# Mutating a minibinder against a reaction center cytochrome

The target was the cytochrome c subunit of the photosynthetic reaction center from an Acidobacteriota bacterium: MRLALVSGLALLLGCSGSAPPPRTAAASAEPANTPTSVAPDATPTAPRAALLQNPNQEFNDRVATAIADRIAGRENEPAEQVFRNIQSLKGTAAGRLVRIMNMGYSRALGVSCYHCHVSHDYSSDDKRQKRAAREMIAMNKTINDRLRSLQNLEGKPEEKFVNCTTCHRGQVDPNAGLQ

The starting binder was a 70-residue helical miniprotein: MKEDSPENVIFGEYEKLYKRAKKVIKKFGLSEKDLKDFMKFMDDKIGKNPELLGKATDEQLEEFVKEFLQ

The two are predicted to dock like this:
């Protein structure tokens, strides 16, 4: 599993804010295990510190760990075979889906798991926020498809991408604090 | 896994809160029909502060019932 390090991701998620691609991560990599947010020497500038202060992160980590423990041995199965009502992330390994929800979505918006999920029934679509997240995921895919088709940017097309953090920066309303 | 969804790791804590809320709303003259609506109101509070599932005091629940009735 650790193989997936610079998650094509840097490649697929490559709004270069995260890292110049100096091949420092020779392995094609883990997407969410990004940018040096945990790497000691490359202290992020103030924006990263603001983004990463999700007050719910400790709680979300406990939930994610509890789910990961329950699916031990099935982490590499497609998520829709392990969890109920998977729509946007079909085909994603179950263990990776949990990491995406914790580190890709909830942290990006600065919310708890229960902002989007009914706490006693994750498969429920009753919360508007869960339904909106599916729409946002679809929109993000469209943006990235378009971004990779641009002809006049520096760098390799496959390294260009945006993700939830790009717009939301730790807040539900991406415009918060910009006015 | 079709029979049980492993992601519902907090279901037991939710059931405990539901039972406590049932007792609390009776102090305000509310029925079991109102309990469903109150718990939906609580879902929004839990979304903003998930620790309420395990750490809400009965006094906090009473304050939430008062807010719910406004």
């Amino acid at each position: 599993m650790r193989l997936a390090l610079v998650s094509g991701l840097a490649l697929l998620l490559g709004c270069s804010g995260s890292a110049p691609p100096p091949r420092t991560a020779a392995a094609s990599a883990e997407p969410a295990n990004t940018p040096t947010s945990v790497a000691p020497d490359a202290t992020p500038t103030a924006p990263r510190a603001a983004l990463l202060q999700n007050p719910n992160q400790e709680f979300n980590d406990r939930v994610a760990t509890a789910i990961a423990d329950r699916i031990a041995g099935r982490e590499n199965e497609p998520a829709e075979q392990v969890f109920r009502n998977i729509q946007s992330l079909k085909g994603t390994a179950a263990g990776r889906l949990v990491r995406i929800m914790n580190m890709g979505y909830s942290r990006a918006l600065g919310v708890s798991c229960y902002h989007c999920h009914v706490s006693h029934d994750y498969s429920s679509d009753d919360k508007r926020q869960k339904r909106a997240a599916r729409e946002m995921i679809a929109m993000n895919k469209t943006i990235n498809d378009r971004l990779r088709s641009l002809q006049n940017l520096e760098g390799k097309p496959e390294e260009k991408f945006v993700n939830c953090t790009t717009c939301h920066r730790g807040q539900v309303d991406p415009n918060a604090g910009l006015q | 896994m079709k029979e049980d969804s492993p992601e519902n790791v907090i279901f037991g804590e939710y059931e405990k809160l539901y039972k406590r809320a049932k007792k609390v709303i009776k102090k305000f003259g509310l029925s079991e029909k109102d309990l469903k609506d109150f718990m939906k109101f609580m879902d929004d509070k839990i979304g903003k502060n998930p620790e309420l599932l395990g750490k809400a005091t009965d006094e906090q629940l009473e304050e939430f019932v008062k807010e719910f009735l406004q």

The site on the target included a helical stretch from Glu58 to Ile71, a patch around Phe83 and Arg84, and a segment from Ser112 to Lys127. The binder laid its N-terminal loop against the target's Ile67, Arg70, Phe83 and Tyr122, while its first three helices reached His120, Tyr114 and Phe59.

All structures and binding effects here were computed, and none was tested experimentally. A script chose the mutations, building each mutant on the incumbent, the best design up to that point.

## Mutant 1: D43S

With D43S, the binder was expected to bind less tightly. Asp43, in its second helix, had only grazed the target's Lys127, yet the serine mutant could not be placed reliably. A negative charge near that lysine may have mattered more than the light contact suggested. The starting design remained the incumbent.

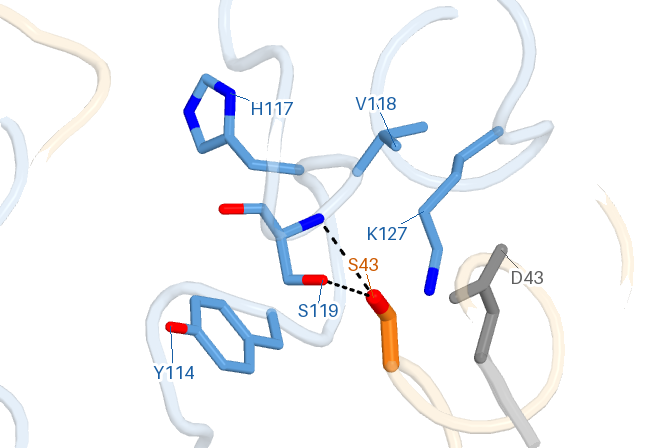
D43S near the target's Tyr114, Ser119 and Lys127, with the old side chain in gray, the new one in orange and target residues in blue. Only one of the repeated predictions is pictured each time, with dashes for its possible hydrogen bonds; a bond that most other predictions lack is treated as absent in the text.

## Mutant 2: V9K and G47V

Together, V9K and G47V appeared to impair predicted binding severely, and both were dropped. The binder's Val9 had rested against the target's Ala66, Ile67 and Arg70, while the backbone of Gly47, in the second helix, hydrogen-bonded to the target's Ser112. No dependable complex emerged. Lysine may have been repelled by the arginine, or valine may have crowded a close backbone approach.

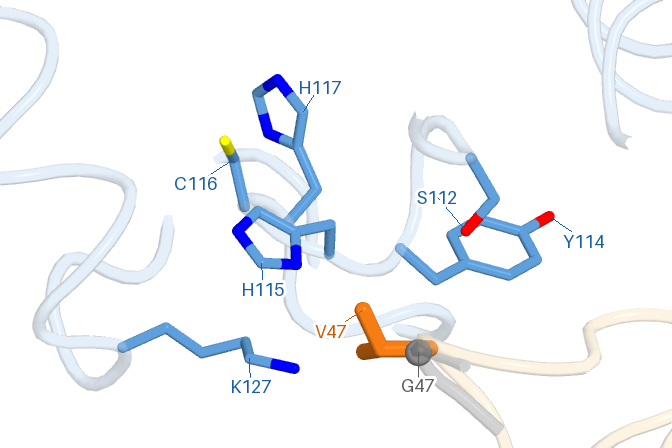
G47V near the target's Ser112, Tyr114 and His115, with the mutant laid onto the earlier pose.

## Mutant 3: N8D

Under N8D, predicted affinity held steady, and the incumbent stayed. Aspartate at this binder loop position preserved asparagine's hydrogen bond to the backbone of the target's Tyr122. It also brought a negative charge close to the target's Asp121, apparently at little cost.

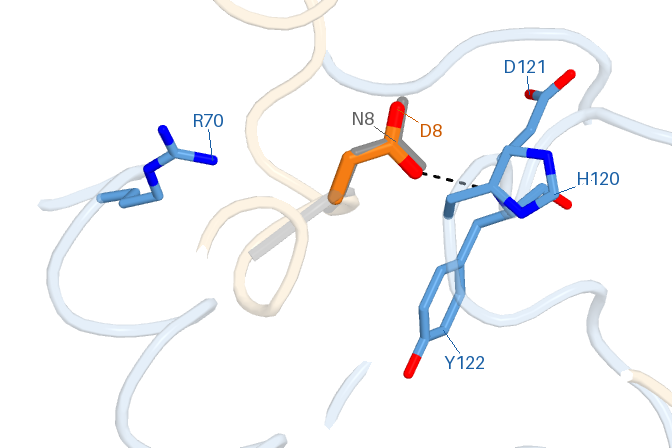
N8D beside the target's Asp121 and Tyr122.

## Mutant 4: P6A and N8D

With P6A and N8D, the binder was expected to bind far less tightly, and neither was kept. Its loop residue Pro6 had nestled against the target's Arg70, Ile71 and Phe83, but the mutant's position was uncertain. Since N8D alone had been neutral, suspicion fell on losing the proline, perhaps compounded by the new charge.

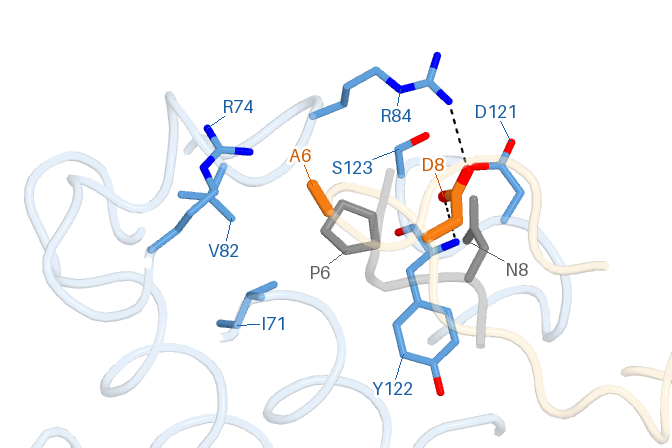
P6A and N8D with the target's Ile71, Arg84, Asp121 and Tyr122.

## Mutant 5: P50M

P50M appeared to weaken binding in the model and was discarded. Pro50, in the binder's third helix, had fitted among the target's Asn56, Phe59, Ser112 and Tyr114. Methionine gave no trustworthy binding geometry, so a long, flexible side chain was probably a poor substitute for the compact ring.

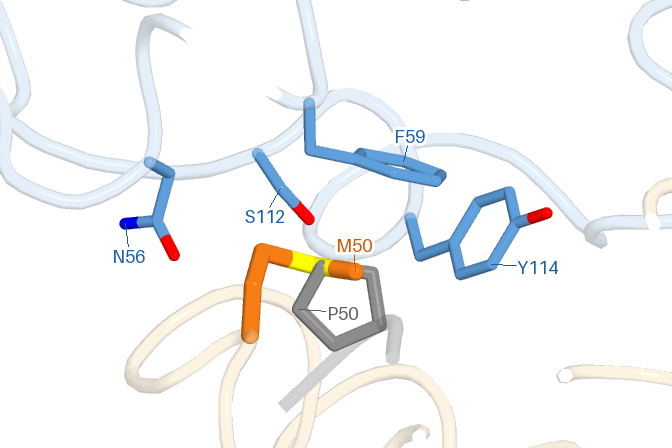
P50M among the target's Asn56, Phe59, Ser112 and Tyr114.

## Mutant 6: F11L

Under F11L, computed affinity was about the same, so the incumbent stood. Phe11, in the binder's first helix, had leaned on the target's His120, whereas leucine met its Phe59 and Val63. The binder's Tyr14 gained a hydrogen bond to His120, and its Pro6 reached the target's Val82. The rearrangement looked like an even trade.

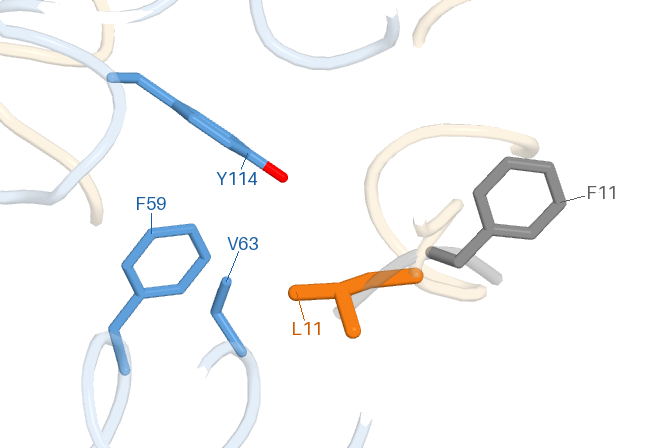
F11L near the target's Phe59, Val63 and Tyr114, with the old binder laid onto the new pose.

## Mutant 7: Y14V and I46H

With Y14V and I46H, predicted binding was much weaker, and both were rejected. The binder's Tyr14 had lain against the target's His120, and Ile46, in its second helix, against the target's Tyr114. The mutant had no clear placement. Shrinking the first side chain or making the second more polar could each have spoiled the fit.

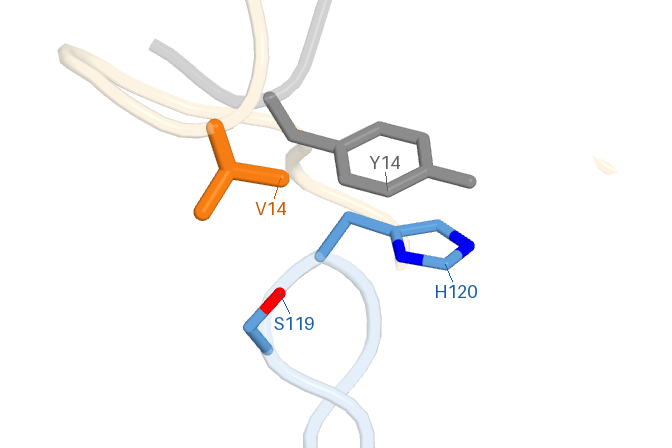
Y14V near the target's Ser119 and His120, with the mutant laid onto the earlier pose.

## Mutant 8: P6F

P6F appeared to impair modeled binding and was not kept. Phenylalanine offered more nonpolar surface than the binder's proline, yet yielded no reliable complex. The spot by the target's Ile71 and Phe83 may have suited proline's shape, or the loop may have needed its stiffness.

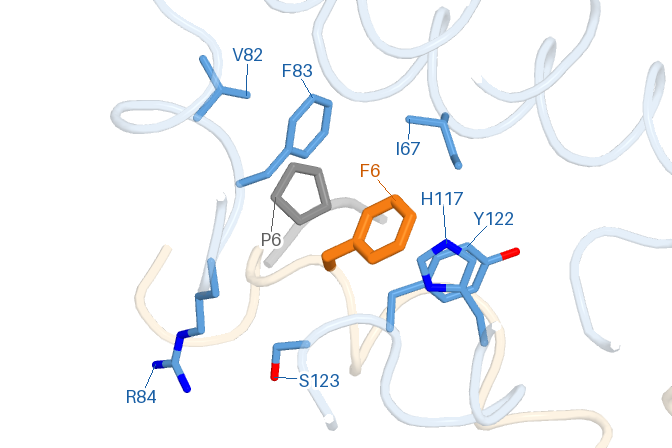
P6F near the target's Val82, Phe83 and Tyr122, with the mutant laid onto the earlier pose.

## Mutant 9: E7M and D43Y

Under E7M and D43Y, predicted affinity fell sharply, leaving the incumbent in place. Glu7, in the binder's loop, had touched the target's Phe83 and Tyr122 and hydrogen-bonded to the backbone of its Arg84. Methionine could not make that bond well, and tyrosine removed the charge near the target's Lys127. The complex was too uncertain to apportion blame.

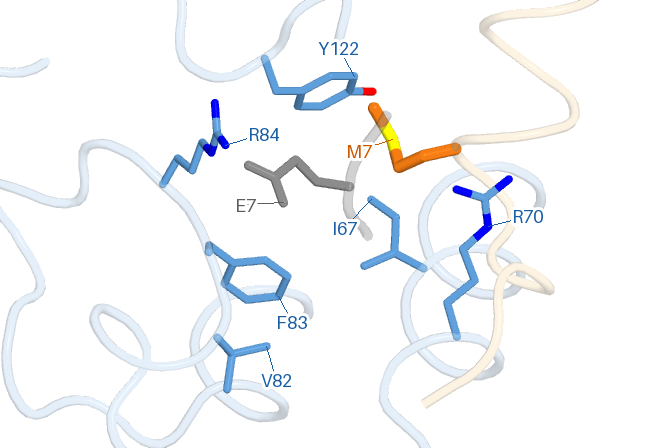
E7M near the target's Phe83, Arg84 and Tyr122, with the mutant laid onto the earlier pose.

## Mutant 10: E51W

With E51W, the binder was expected to bind more tightly. Glu51, in its third helix, had formed a salt bridge with the target's Arg62. Tryptophan instead spread across the target's Glu58, Phe59 and Arg62. A broad ring can cover both aromatic neighbors and the carbon stems of charged residues, which probably outweighed the lost ion pair. Although the binder's Lys2 now sat near the like charge of the target's Arg84, this mutant became the incumbent.

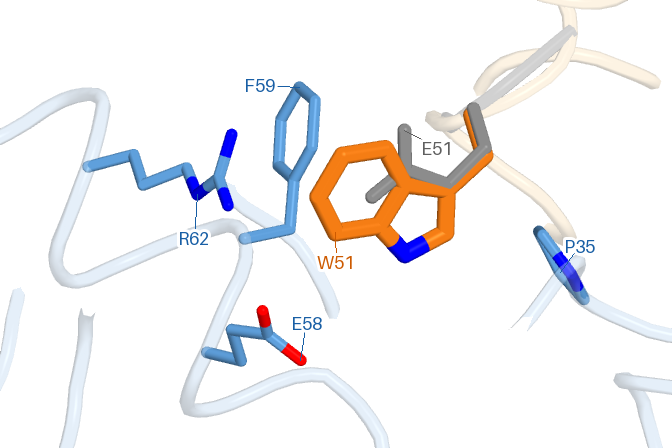
E51W beside the target's Glu58, Phe59 and Arg62, with the old binder laid onto the new pose.

## Mutant 11: E7M

E7M alone appeared to damage predicted binding badly and was dropped. Methionine still touched the target's Phe83 and Tyr122 and added its Ile67, but the hydrogen bond to the Arg84 backbone vanished. So did the bonds from the binder's Ser5 to the target's Arg84 and from its Asn8 to the target's Tyr122. Glutamate seemed to anchor the loop in a way that nonpolar contact could not.

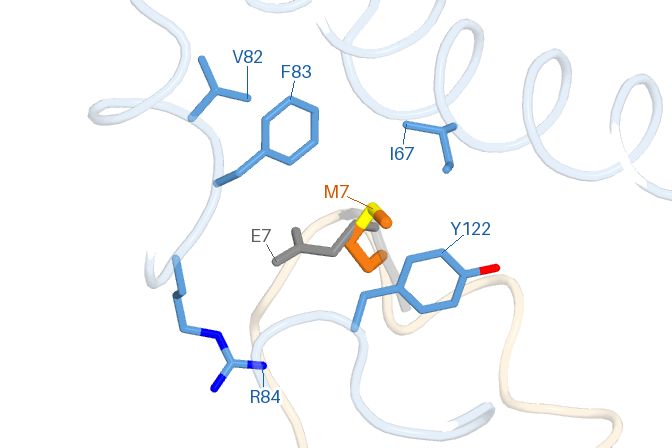
E7M with the target's Ile67, Phe83, Arg84 and Tyr122.

## Mutant 12: P6A

Under P6A, modeled affinity went down, and the incumbent was retained. Alanine still met the target's Phe83 but no longer reached its Arg70 or Ile71, and the binder's Ile10 lost touch with the target's Ser119. With both smaller and larger replacements faring worse, proline's particular shape and rigidity looked important.

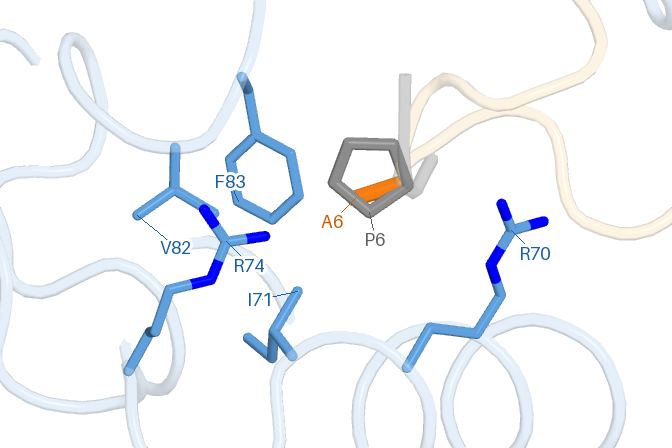
P6A beside the target's Arg70, Ile71 and Phe83.

## Mutant 13: F11L and E63K

With F11L and E63K, the binder was expected to bind more tightly, and both were carried forward. Leucine touched the target's His120 as phenylalanine had, while position 63, in the binder's fourth helix, made no lasting contact either way. The binder's Lys2 exchanged its like-charge approach to the target's Arg84 for a backbone hydrogen bond. These contacts did not clearly explain the gain. F11L had been neutral in an earlier background and E63K had not been tried alone, so neither could take the credit.

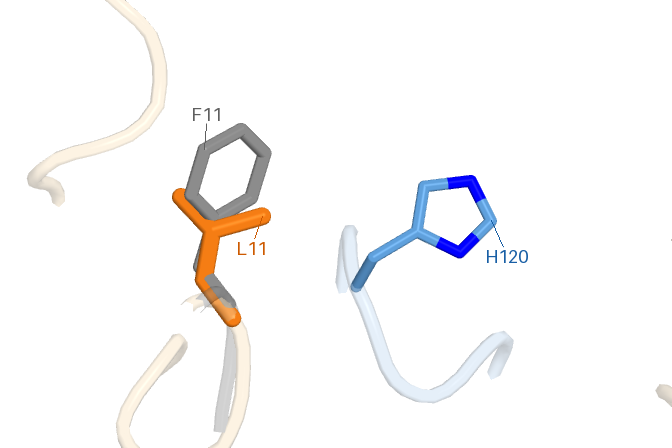
F11L next to the target's His120.

## Mutant 14: I25F

I25F appeared to impair computed binding severely and was rejected. Neither side chain at this position in the binder's first helix held any contact with the target. Even so, the binder's Ser5, Pro6 and Leu53 slipped off the target's Arg84, Arg70 and Tyr114, respectively, while its Asn8 gained a backbone hydrogen bond to Arg70. The bulkier ring may have disturbed the binder's own fold.

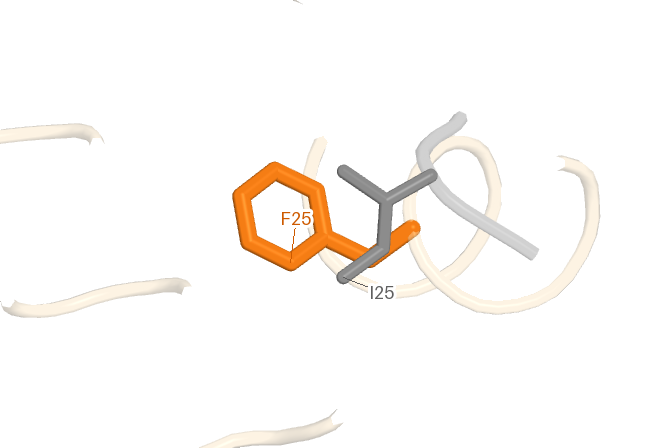
I25F with the old binder laid onto the new pose and no target residue close enough to draw.

## Mutant 15: W51E

Under W51E, predicted affinity dropped steeply, so tryptophan stayed. The restored glutamate left the target's Glu58, Phe59 and Arg62 without reforming the original salt bridge. The binder's Ile10 also lost the target's Tyr114 and Ser119, and new contacts from the binder's Ser5, Pro6 and Leu11 evidently did not compensate. The reversal reinforced the case for a large ring here.

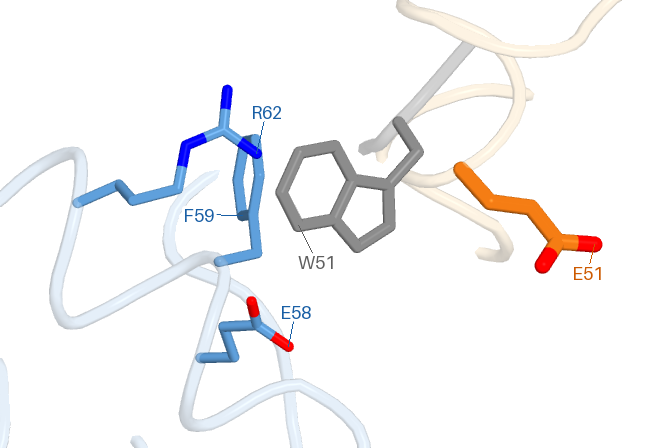
W51E near the target's Glu58, Phe59 and Arg62.

## Mutant 16: Y14F and D43W

With Y14F and D43W, the binder was expected to bind much less tightly, and neither was adopted. One mutation removed a hydroxyl near the target's His120. The other put a bulky, uncharged ring where the binder's Asp43 had brushed the target's Tyr114, His120 and Lys127. No convincing complex resulted, and the two effects could not be separated.

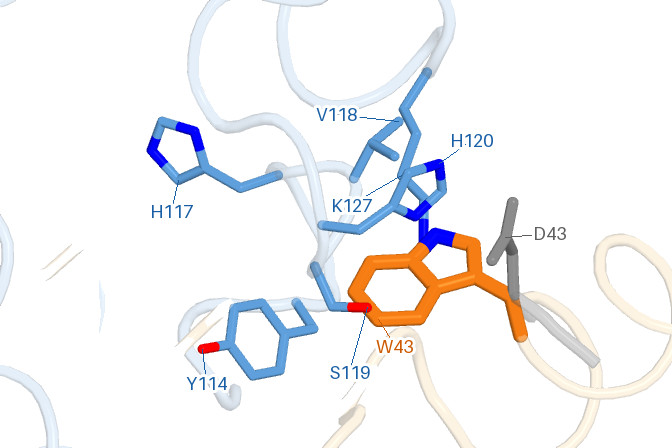
D43W near the target's Tyr114, His120 and Lys127, with the mutant laid onto the earlier pose.

## Mutant 17: I10H

I10H appeared to improve predicted binding, and this mutant became the incumbent. Isoleucine, in the binder's loop, had rested on the target's Tyr114 and Ser119. Histidine kept the Tyr114 contact, added a hydrogen bond to it and reached the target's Phe59, while the binder's Leu53 picked up Ser119. A polar ring plausibly suited this aromatic patch enough to outweigh the loss of the binder's Lys2 hydrogen bond and Leu11 contact with the target's His120.

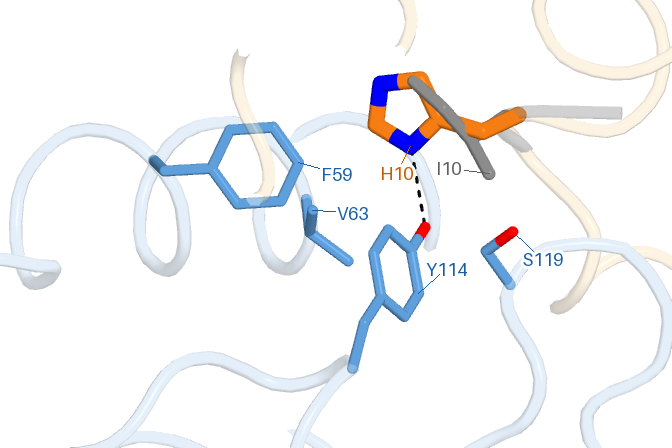
I10H with the target's Phe59, Tyr114 and Ser119.

## Mutant 18: D43E

Under D43E, predicted affinity was essentially unchanged, and aspartate was kept. Glutamate preserved the binder's backbone hydrogen bond to the target's Lys127 and added a salt bridge to it. It also touched the target's Val118 and hydrogen-bonded to its Ser119 and His120. The extra contacts brought no clear gain, perhaps because ordering a longer side chain and stripping away its water offset them.

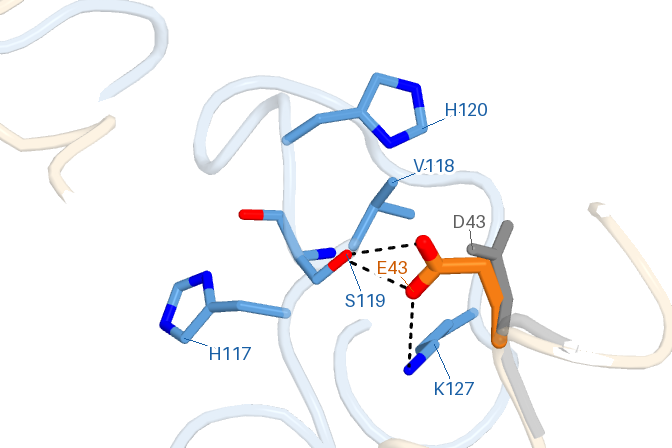
D43E with the target's Val118, Ser119, His120 and Lys127.

## What the predictions favored

The best design was mutant 17, carrying I10H, F11L, E51W and E63K. It had a confidently modeled interface and was predicted to bind far better than the starting design.

Its sequence was: MKEDSPENVHLGEYEKLYKRAKKVIKKFGLSEKDLKDFMKFMDDKIGKNPWLLGKATDEQLEKFVKEFLQ

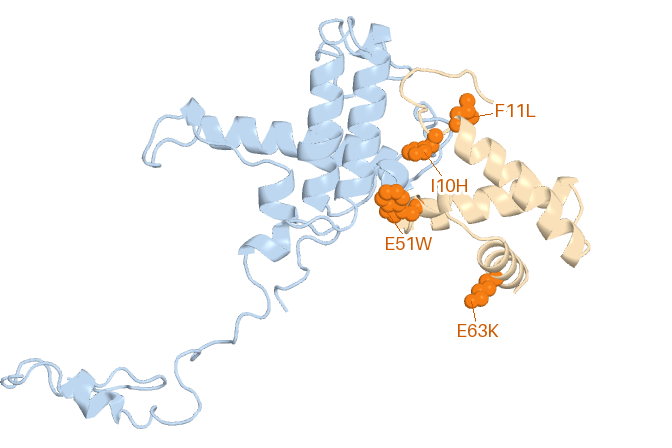
The final complex, with the target in pale blue, the binder in pale orange and side chains that differ from the start as orange spheres.

The predictions favored rings around the target's Phe59: tryptophan at binder position 51, also covering the target's Glu58 and Arg62, histidine at 10, hydrogen-bonding to the target's Tyr114, and a compact proline at 50. The binder's loop did best with Pro6 against the target's Arg70, Ile71 and Phe83, and Glu7 bonded to the target's Arg84 backbone. Position 43, near the target's Lys127, seemed to prefer an acid of either length.

The binder's Val9, Tyr14, Ile46 and Gly47 also lined the interface. They were changed only in paired mutations, so the case for keeping each was less certain. Position 8 tolerated asparagine or aspartate, and position 11 phenylalanine or leucine.

The models argued against replacing either interface proline, trading the Glu7 hydrogen bond for nonpolar contact, removing the charge at 43, or adding bulk at 25, away from the target.